The target is a restriction endonuclease from Bacteroidales.

Target sequence: MKDVCQLTDGEKKIGKGICLDAKYLRGKSSANVLNKGKFVYNGDNIILVDGENSGEVFTVPQDGYMGSTFKQLWLSSVMWKPYILAFILFYKEELRNSKRGAAIPHLNKELFYNLLIGIPPLAEQKRIACQINNLFQLIK

Starting nanobody, numbered sequentially along its chain: EVQLVESGGGLVQAGGSLRLSCAASGSTISDNPMGWYRQAPGKQRVVVASIFIGGFVLYSNSVKGRFTISRDNAKNTVYLQMNSLKPEDTAVYYCWLHDEYRLLYWGQGTQVTVSS

Computed backbone of the complex, before any changes:
Amino acid sequence: MKDVCQLTDGEKKIGKGICLDAKYLRGKSSANVLNKGKFVYNGDNIILVDGENSGEVFTVPQDGYMGSTFKQLWLSSVMWKPYILAFILFYKEELRNSKRGAAIPHLNKELFYNLLIGIPPLAEQKRIACQINNLFQLIK
Amino acid sequence: EVQLVESGGGLVQAGGSLRLSCAASGSTISDNPMGWYRQAPGKQRVVVASIFIGGFVLYSNSVKGRFTISRDNAKNTVYLQMNSLKPEDTAVYYCWLHDEYRLLYWGQGTQVTVSS
Repeated sequence: MKDVCQLTDGEKKIGKGICLDAKYLRGKSSANVLNKGKFVYNGDNIILVDGENSGEVFTVPQDGYMGSTFKQLWLSSVMWKPYILAFILFYKEELRNSKRGAAIPHLNKELFYNLLIGIPPLAEQKRIACQINNLFQLIK
Repeated sequence: EVQLVESGGGLVQAGGSLRLSCAASGSTISDNPMGWYRQAPGKQRVVVASIFIGGFVLYSNSVKGRFTISRDNAKNTVYLQMNSLKPEDTAVYYCWLHDEYRLLYWGQGTQVTVSS
């Protein structure tokens, strides 16, 4: 995993921008405006690293400042993006580190970077990603 | 109608082995994604092992290197070989099948209990 995916902090920026927190991204709140922070762009991927939903990935729907519970995902161009995201989905419950004694889950960064992910031909990447996504739509 | 029947569960000492079987009827397994999930008391369901179209296999990290999924198309059966069992592997294990019509089937489950 570490060779094809990294947790990053976005771009430090000053200026008015919308706050992309989890409530807003789920459609549960109006956006707040911030004057500085860690900026991400439309189409970027961000992952929750703190809280009960740690490991959940969002596609940024508009430019703005990512909330403090997020990290940005850098994805290597040698991989088809939905394929990497499907692997994160498959491992989400294990990545959601609810270690003994911890009241609030966090993303297990050690596990995240140590996941083994293959690099099959593009057609196979597409087929695998589809099957993983179909499984998790039905299993919950 | 697709039916899945799990077997091979039981009580085993830590470090021991079990082989779970899932016999399918009403559909052939050879072309369909199949796998195993488990649920411990009071915990969420966790996917343990999956075998996908084209023979691609994926394991949860907690069982990788210890568990092996396989299938025998002649017997229409999928297996989970569980080695080096730990107390945290204690759960009800369910076999699942995802058919060509996007329907998910699962069995009644088989209890695995690993004593320390």

All structures and binding effects described here are computed predictions, not experimental measurements.

## Mutant 1: two tyrosines

Changing the binder's Phe52 to Tyr and Leu58 to Tyr, both in CDR2, likely makes it a looser binder than the parent sequence, the best design so far. Neither version is placed on the target with confidence, so contacts cannot explain the difference. The starting sequence stays.

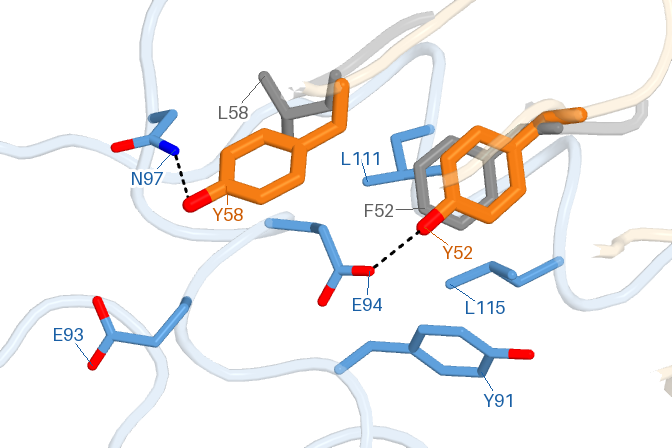
Phe52 to Tyr and Leu58 to Tyr near target Tyr91, Glu94 and Leu111, with the old binder laid onto the new pose (old side chains gray, new ones orange, target residues blue). The close-ups each come from a single predicted structure, whose polar contacts are dashed; the discussion ignores those that don't recur across predictions.

## Mutant 2: positions 53 and 102

Carrying Ile53 to Thr in CDR2 and Arg102 to Pro in CDR3, the binder is predicted to attach far more firmly. A defined pose emerges: Thr53 rests against target Arg127 and hydrogen-bonds to target Gln131 through both backbone and side chain, while Pro102 grazes target Leu138. A small hydroxyl group plausibly suits this polar stretch of helix, but either change could be responsible. This mutant becomes the parent sequence.

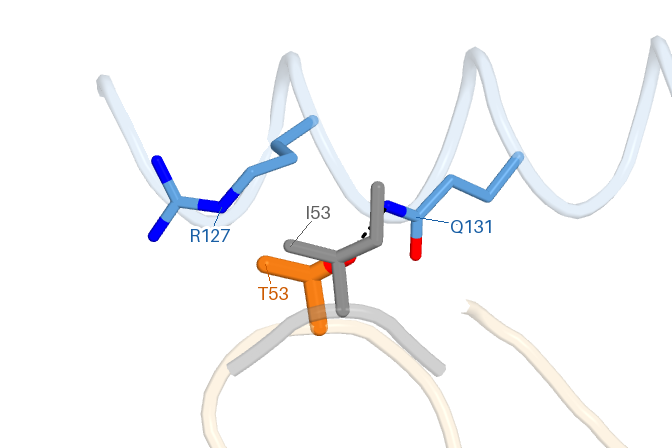
Ile53 to Thr beside target Arg127 and Gln131.

## Mutant 3: positions 34 and 100

The mutant with Met34 to Val in CDR1 and Glu100 to Pro in CDR3 is classed by prediction as affinity-reducing. Neither position holds a steady target contact before or after, and binder Thr53 even gains packing against target Gln131, so the contacts leave the loss unexplained. The pair is dropped.

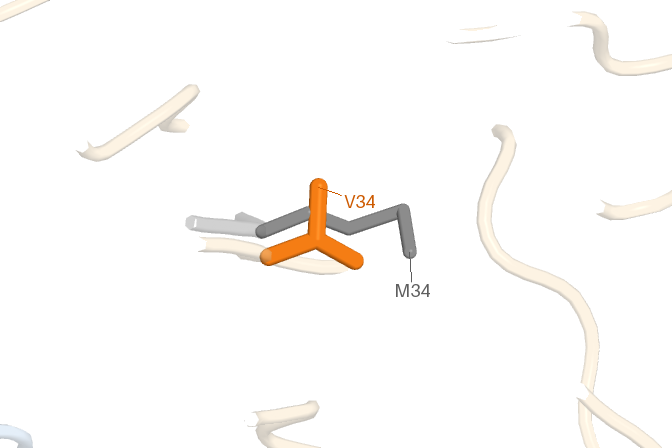
Met34 to Val, with no target residue near enough to draw.

## Mutant 4: positions 98 and 104

His98 to Asn with Leu104 to Ile, both in CDR3, likely leaves binding about as tight as before. Asn98 keeps histidine's faint contact with target Asn134 but loses that with Leu138, while Ile104 keeps target Leu138 and adds Leu135. These small shifts may offset each other. The parent sequence stays.

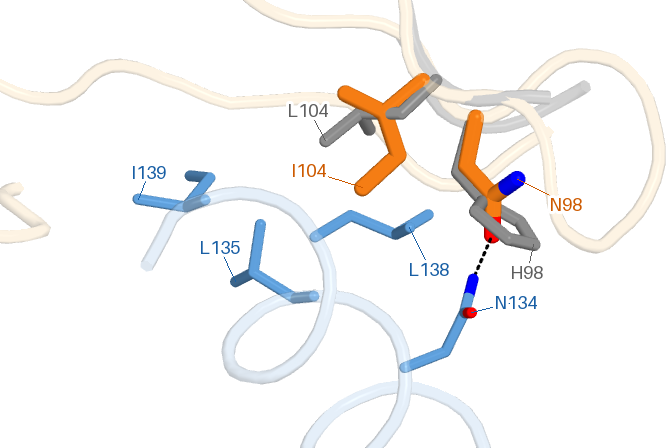
His98 to Asn and Leu104 to Ile near target Asn134, Leu135 and Leu138.

## Mutant 5: across CDR2 and CDR3

With Val57 to Ile, His98 to Leu, Glu100 to Pro and Tyr101 to Asp, the binder is expected to attach more firmly. Leu98 lies against target Gln131 and Asn134, where histidine only brushed the helix. Positions 57 and 100 make no steady contact, and Asp101 gives up tyrosine's contact with Asn134.

Binder Phe52 gains target Leu135 and binder Pro102 settles onto Asn134 and Leu138, although binder Leu58 loses target Ile132. A closer fit along the helix may explain the gain, but no single change can be credited. All four are carried forward.

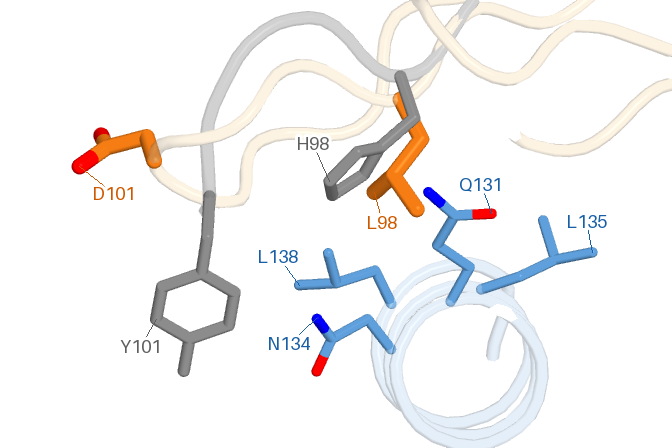
His98 to Leu and Tyr101 to Asp near target Gln131, Asn134 and Leu138.

## Mutant 6: a change in each loop

The combination of Met34 to Val, Leu58 to Met and Leu103 to Arg is computed to be affinity-enhancing. Met58 keeps leucine's contacts with target Phe87 and Phe90 and also reaches Tyr91 and Ile132, suggesting that a flexible, unbranched chain suits this largely aromatic patch. Binder Phe56 gains target Pro120. Position 34 still lacks steady contact and position 103 still skims target Leu138, though either may contribute. This is the new parent sequence.

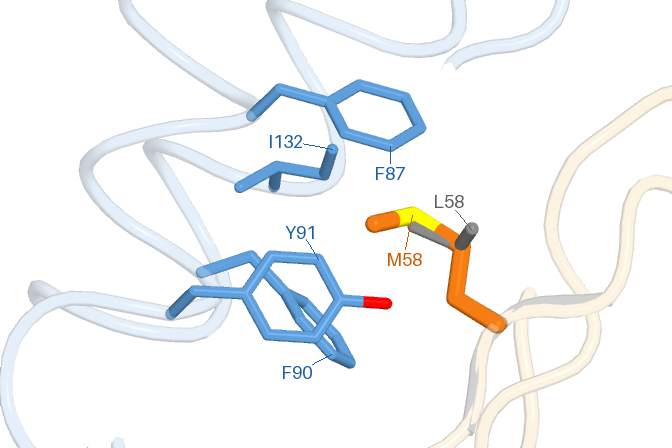
Leu58 to Met among target Phe87, Phe90, Tyr91 and Ile132.

## Mutant 7: positions 50, 53 and 98

Ser50 to Ala, Thr53 to Arg and Leu98 to Met likely make the binder neither appreciably tighter nor looser. Met98 adds target Leu135 and Leu138, while Ala50 loses light contacts with target Phe90 and Leu135. Arg53 keeps the backbone hydrogen bond to target Gln131 but not threonine's packing, and binder Phe56 leaves target Pro120. Gains and losses appear to balance, and the changes are not kept.

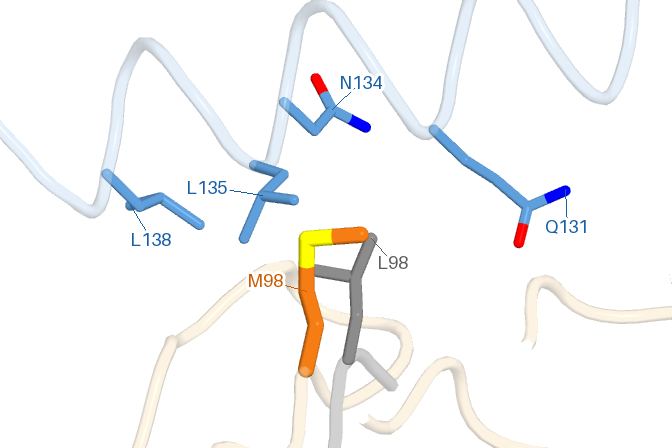
Leu98 to Met beside target Gln131, Asn134, Leu135 and Leu138.

## Mutant 8: positions 53, 59 and 98

Carrying Thr53 to Pro, Tyr59 to Trp and Leu98 to Met, the binder is predicted to hold less firmly. Met98 broadens its contacts as before, and Trp59 preserves a backbone hydrogen bond to target Tyr91. Pro53, which has no amide hydrogen, loses the backbone bond to target Gln131 that threonine and arginine both make. That is a plausible cause, although binder Phe52 and Met58 also lose packing. The parent sequence stays.

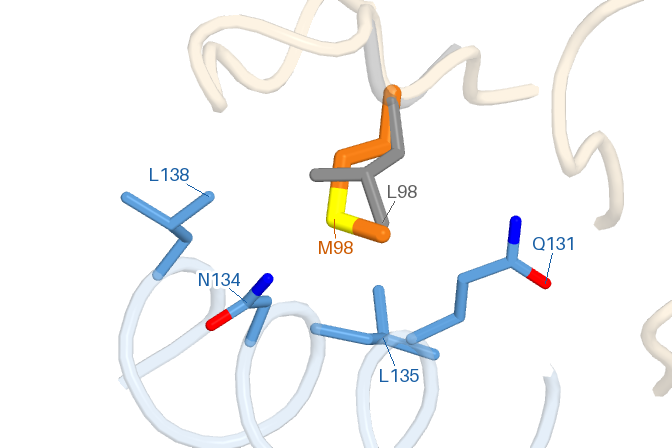
Leu98 to Met in this mutant, with target Gln131, Asn134, Leu135 and Leu138.

## Mutant 9: positions 53, 102 and 104

The predicted class for Thr53 to Arg, Pro102 to Ala and Leu104 to Arg is strongly affinity-reducing. Ala102 loses proline's contacts with target Asn134 and Leu138. Arg104 hydrogen-bonds to the Asn134 backbone but abandons target Leu135 and Ile139, and binder Arg45 loses its bond to the Ile139 backbone. Since Arg53 is tolerated in mutant 7, the loss of nonpolar packing by CDR3 is the likelier cause. None is kept.

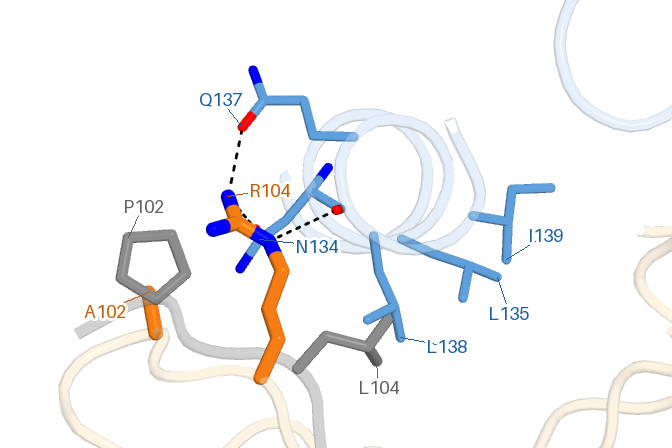
Pro102 to Ala and Leu104 to Arg near target Asn134, Leu135, Leu138 and Ile139.

## Mutant 10: positions 33, 50 and 58

Pro33 to Ala, Ser50 to Arg and Met58 to Ile likely give a far looser binder. In CDR1, Ala33 only grazes target Gln131, on which proline rests, and the branched Ile58 misses target Tyr91 and Ile132. Arg50 gains a salt bridge to target Glu93 and lies on Phe90 and Leu135, but binder framework residue Val47 loses those two and Phe136. The arginine may displace useful hydrophobic packing. The mutant is set aside.

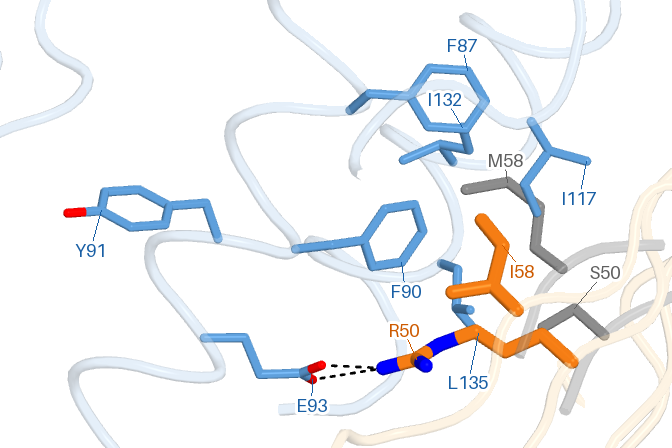
Ser50 to Arg and Met58 to Ile near target Phe87, Phe90, Glu93 and Leu135.

## Mutant 11: positions 58 and 102

With Met58 to Trp and Pro102 to Thr, the binder is expected to attach far less firmly. Trp58 trades target Tyr91 and Ile132 for Ile117, and Thr102 keeps target Asn134 but loses Leu138. Binder Val47, Phe52 and Thr53 also shed packing, perhaps because the rigid indole shifts the interface. The parent sequence stays.

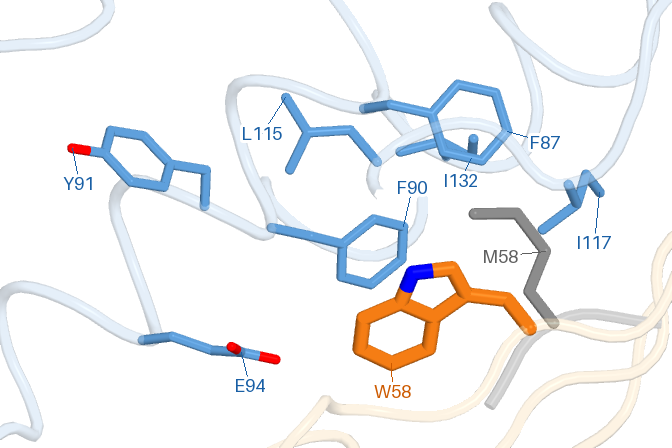
Met58 to Trp near target Phe87, Phe90, Tyr91, Ile117 and Ile132.

## Mutant 12: positions 58, 98 and 103

The mutant combining Met58 to Trp, Leu98 to Asn and Arg103 to Phe is modelled as strongly affinity-reducing. No reliable pose remains, so new contacts cannot be assigned. The result fits the idea that tryptophan is too bulky at position 58, without isolating it. These changes are dropped.

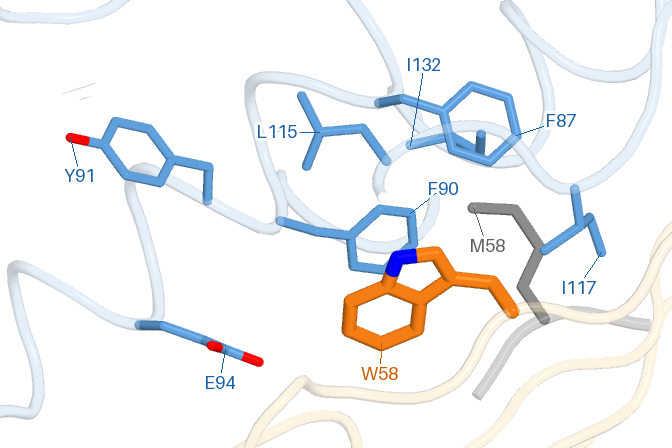
Met58 to Trp in this mutant, with target Phe87, Phe90, Tyr91 and Ile132.

## Mutant 13: positions 54 and 103

Gly54 to Pro with Arg103 to Asn likely leaves affinity about the same. Both sites are peripheral: Pro54 brushes target Arg127 as well as the Glu124 that glycine touches, and Asn103 skims target Leu138 as arginine does. Binder Thr53 exchanges its packing for a side-chain hydrogen bond to target Gln131, perhaps an even trade. The parent sequence is retained.

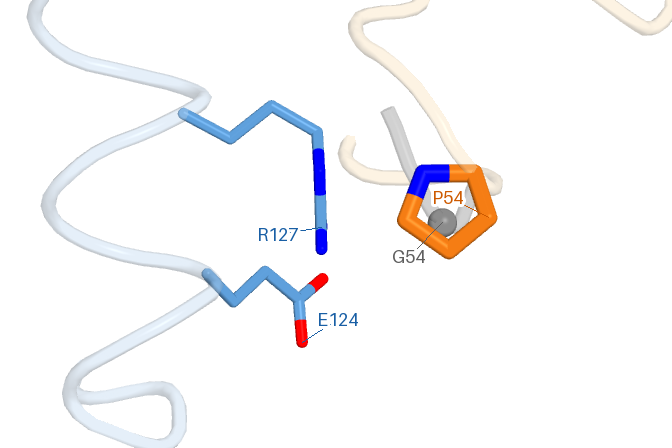
Gly54 to Pro beside target Glu124 and Arg127.

## Mutant 14: positions 33 and 52

Carrying Pro33 to Leu and Phe52 to Val, the binder is predicted to hold far less firmly. Val52 keeps target Ile128 and Gln131 but loses Phe90, Ile132 and Leu135, and binder Thr53 and Phe56 lose packing too. Leu33 adds target Leu135, which apparently cannot replace an aromatic ring spanning two helices. Neither change is kept.

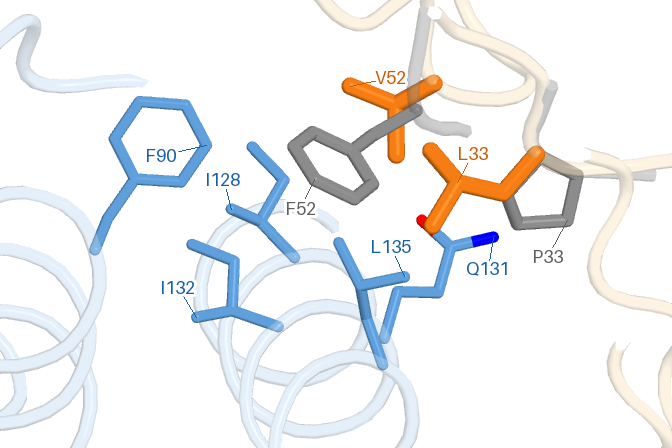
Pro33 to Leu and Phe52 to Val near target Phe90, Ile128, Gln131, Ile132 and Leu135.

## Mutant 15: positions 33 and 102

Pro33 to Leu with Pro102 to Asp is computed to be affinity-reducing. Leu33 retains target Gln131, while Asp102 gains a hydrogen bond to target Asn134 but loses Leu138, a poor partner for a carboxylate. Binder Val47 and Phe52 also lose hydrophobic contacts, which the new bonding seemingly cannot repay. The parent sequence stays.

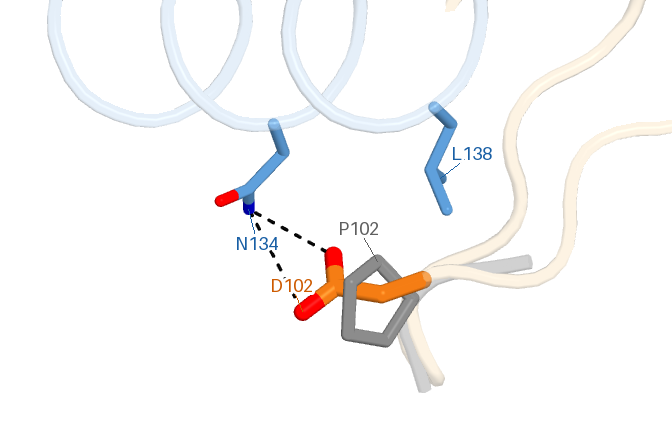
Pro102 to Asp beside target Asn134 and Leu138.

## What the target favors

The best design is mutant 6, which carries Met34 to Val, Ile53 to Thr, Val57 to Ile, Leu58 to Met, His98 to Leu, Glu100 to Pro, Tyr101 to Asp, Arg102 to Pro and Leu103 to Arg. It is predicted to bind far better than the start, with moderate confidence in its interface.

Final sequence: EVQLVESGGGLVQAGGSLRLSCAASGSTISDNPVGWYRQAPGKQRVVVASIFTGGFIMYSNSVKGRFTISRDNAKNTVYLQMNSLKPEDTAVYYCWLLDPDPRLYWGQGTQVTVSS

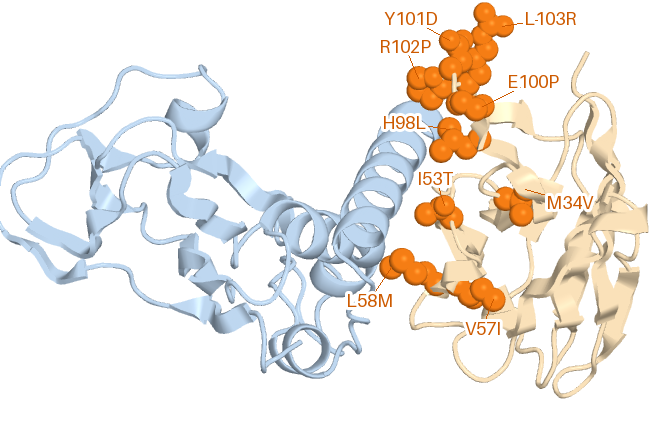
The final complex, with the target pale blue, the binder pale orange and side chains that differ from the start as orange spheres.

The predictions favor a largely nonpolar binder surface across the target's helices. At its center, an aromatic Phe52, a flexible Met58 and framework Val47 cover the patch around target Phe87, Phe90, Ile132 and Leu135. Nonpolar side chains at binder positions 98, 102 and 104, here leucine, proline and leucine, follow the target helix from Gln131 to Ile139. Thr53 supplies packing and a backbone hydrogen bond to target Gln131, while binder positions 54 and 103 appear more permissive.

Because the changes come in groups, the cautions are inferences. The predictions disfavor a small residue at 52, proline at 53, bulky or beta-branched residues at 58, and replacement of Pro33 or Pro102. They also disfavor charged residues at 50, 102 or 104 that gain a polar bond at the expense of hydrophobic packing.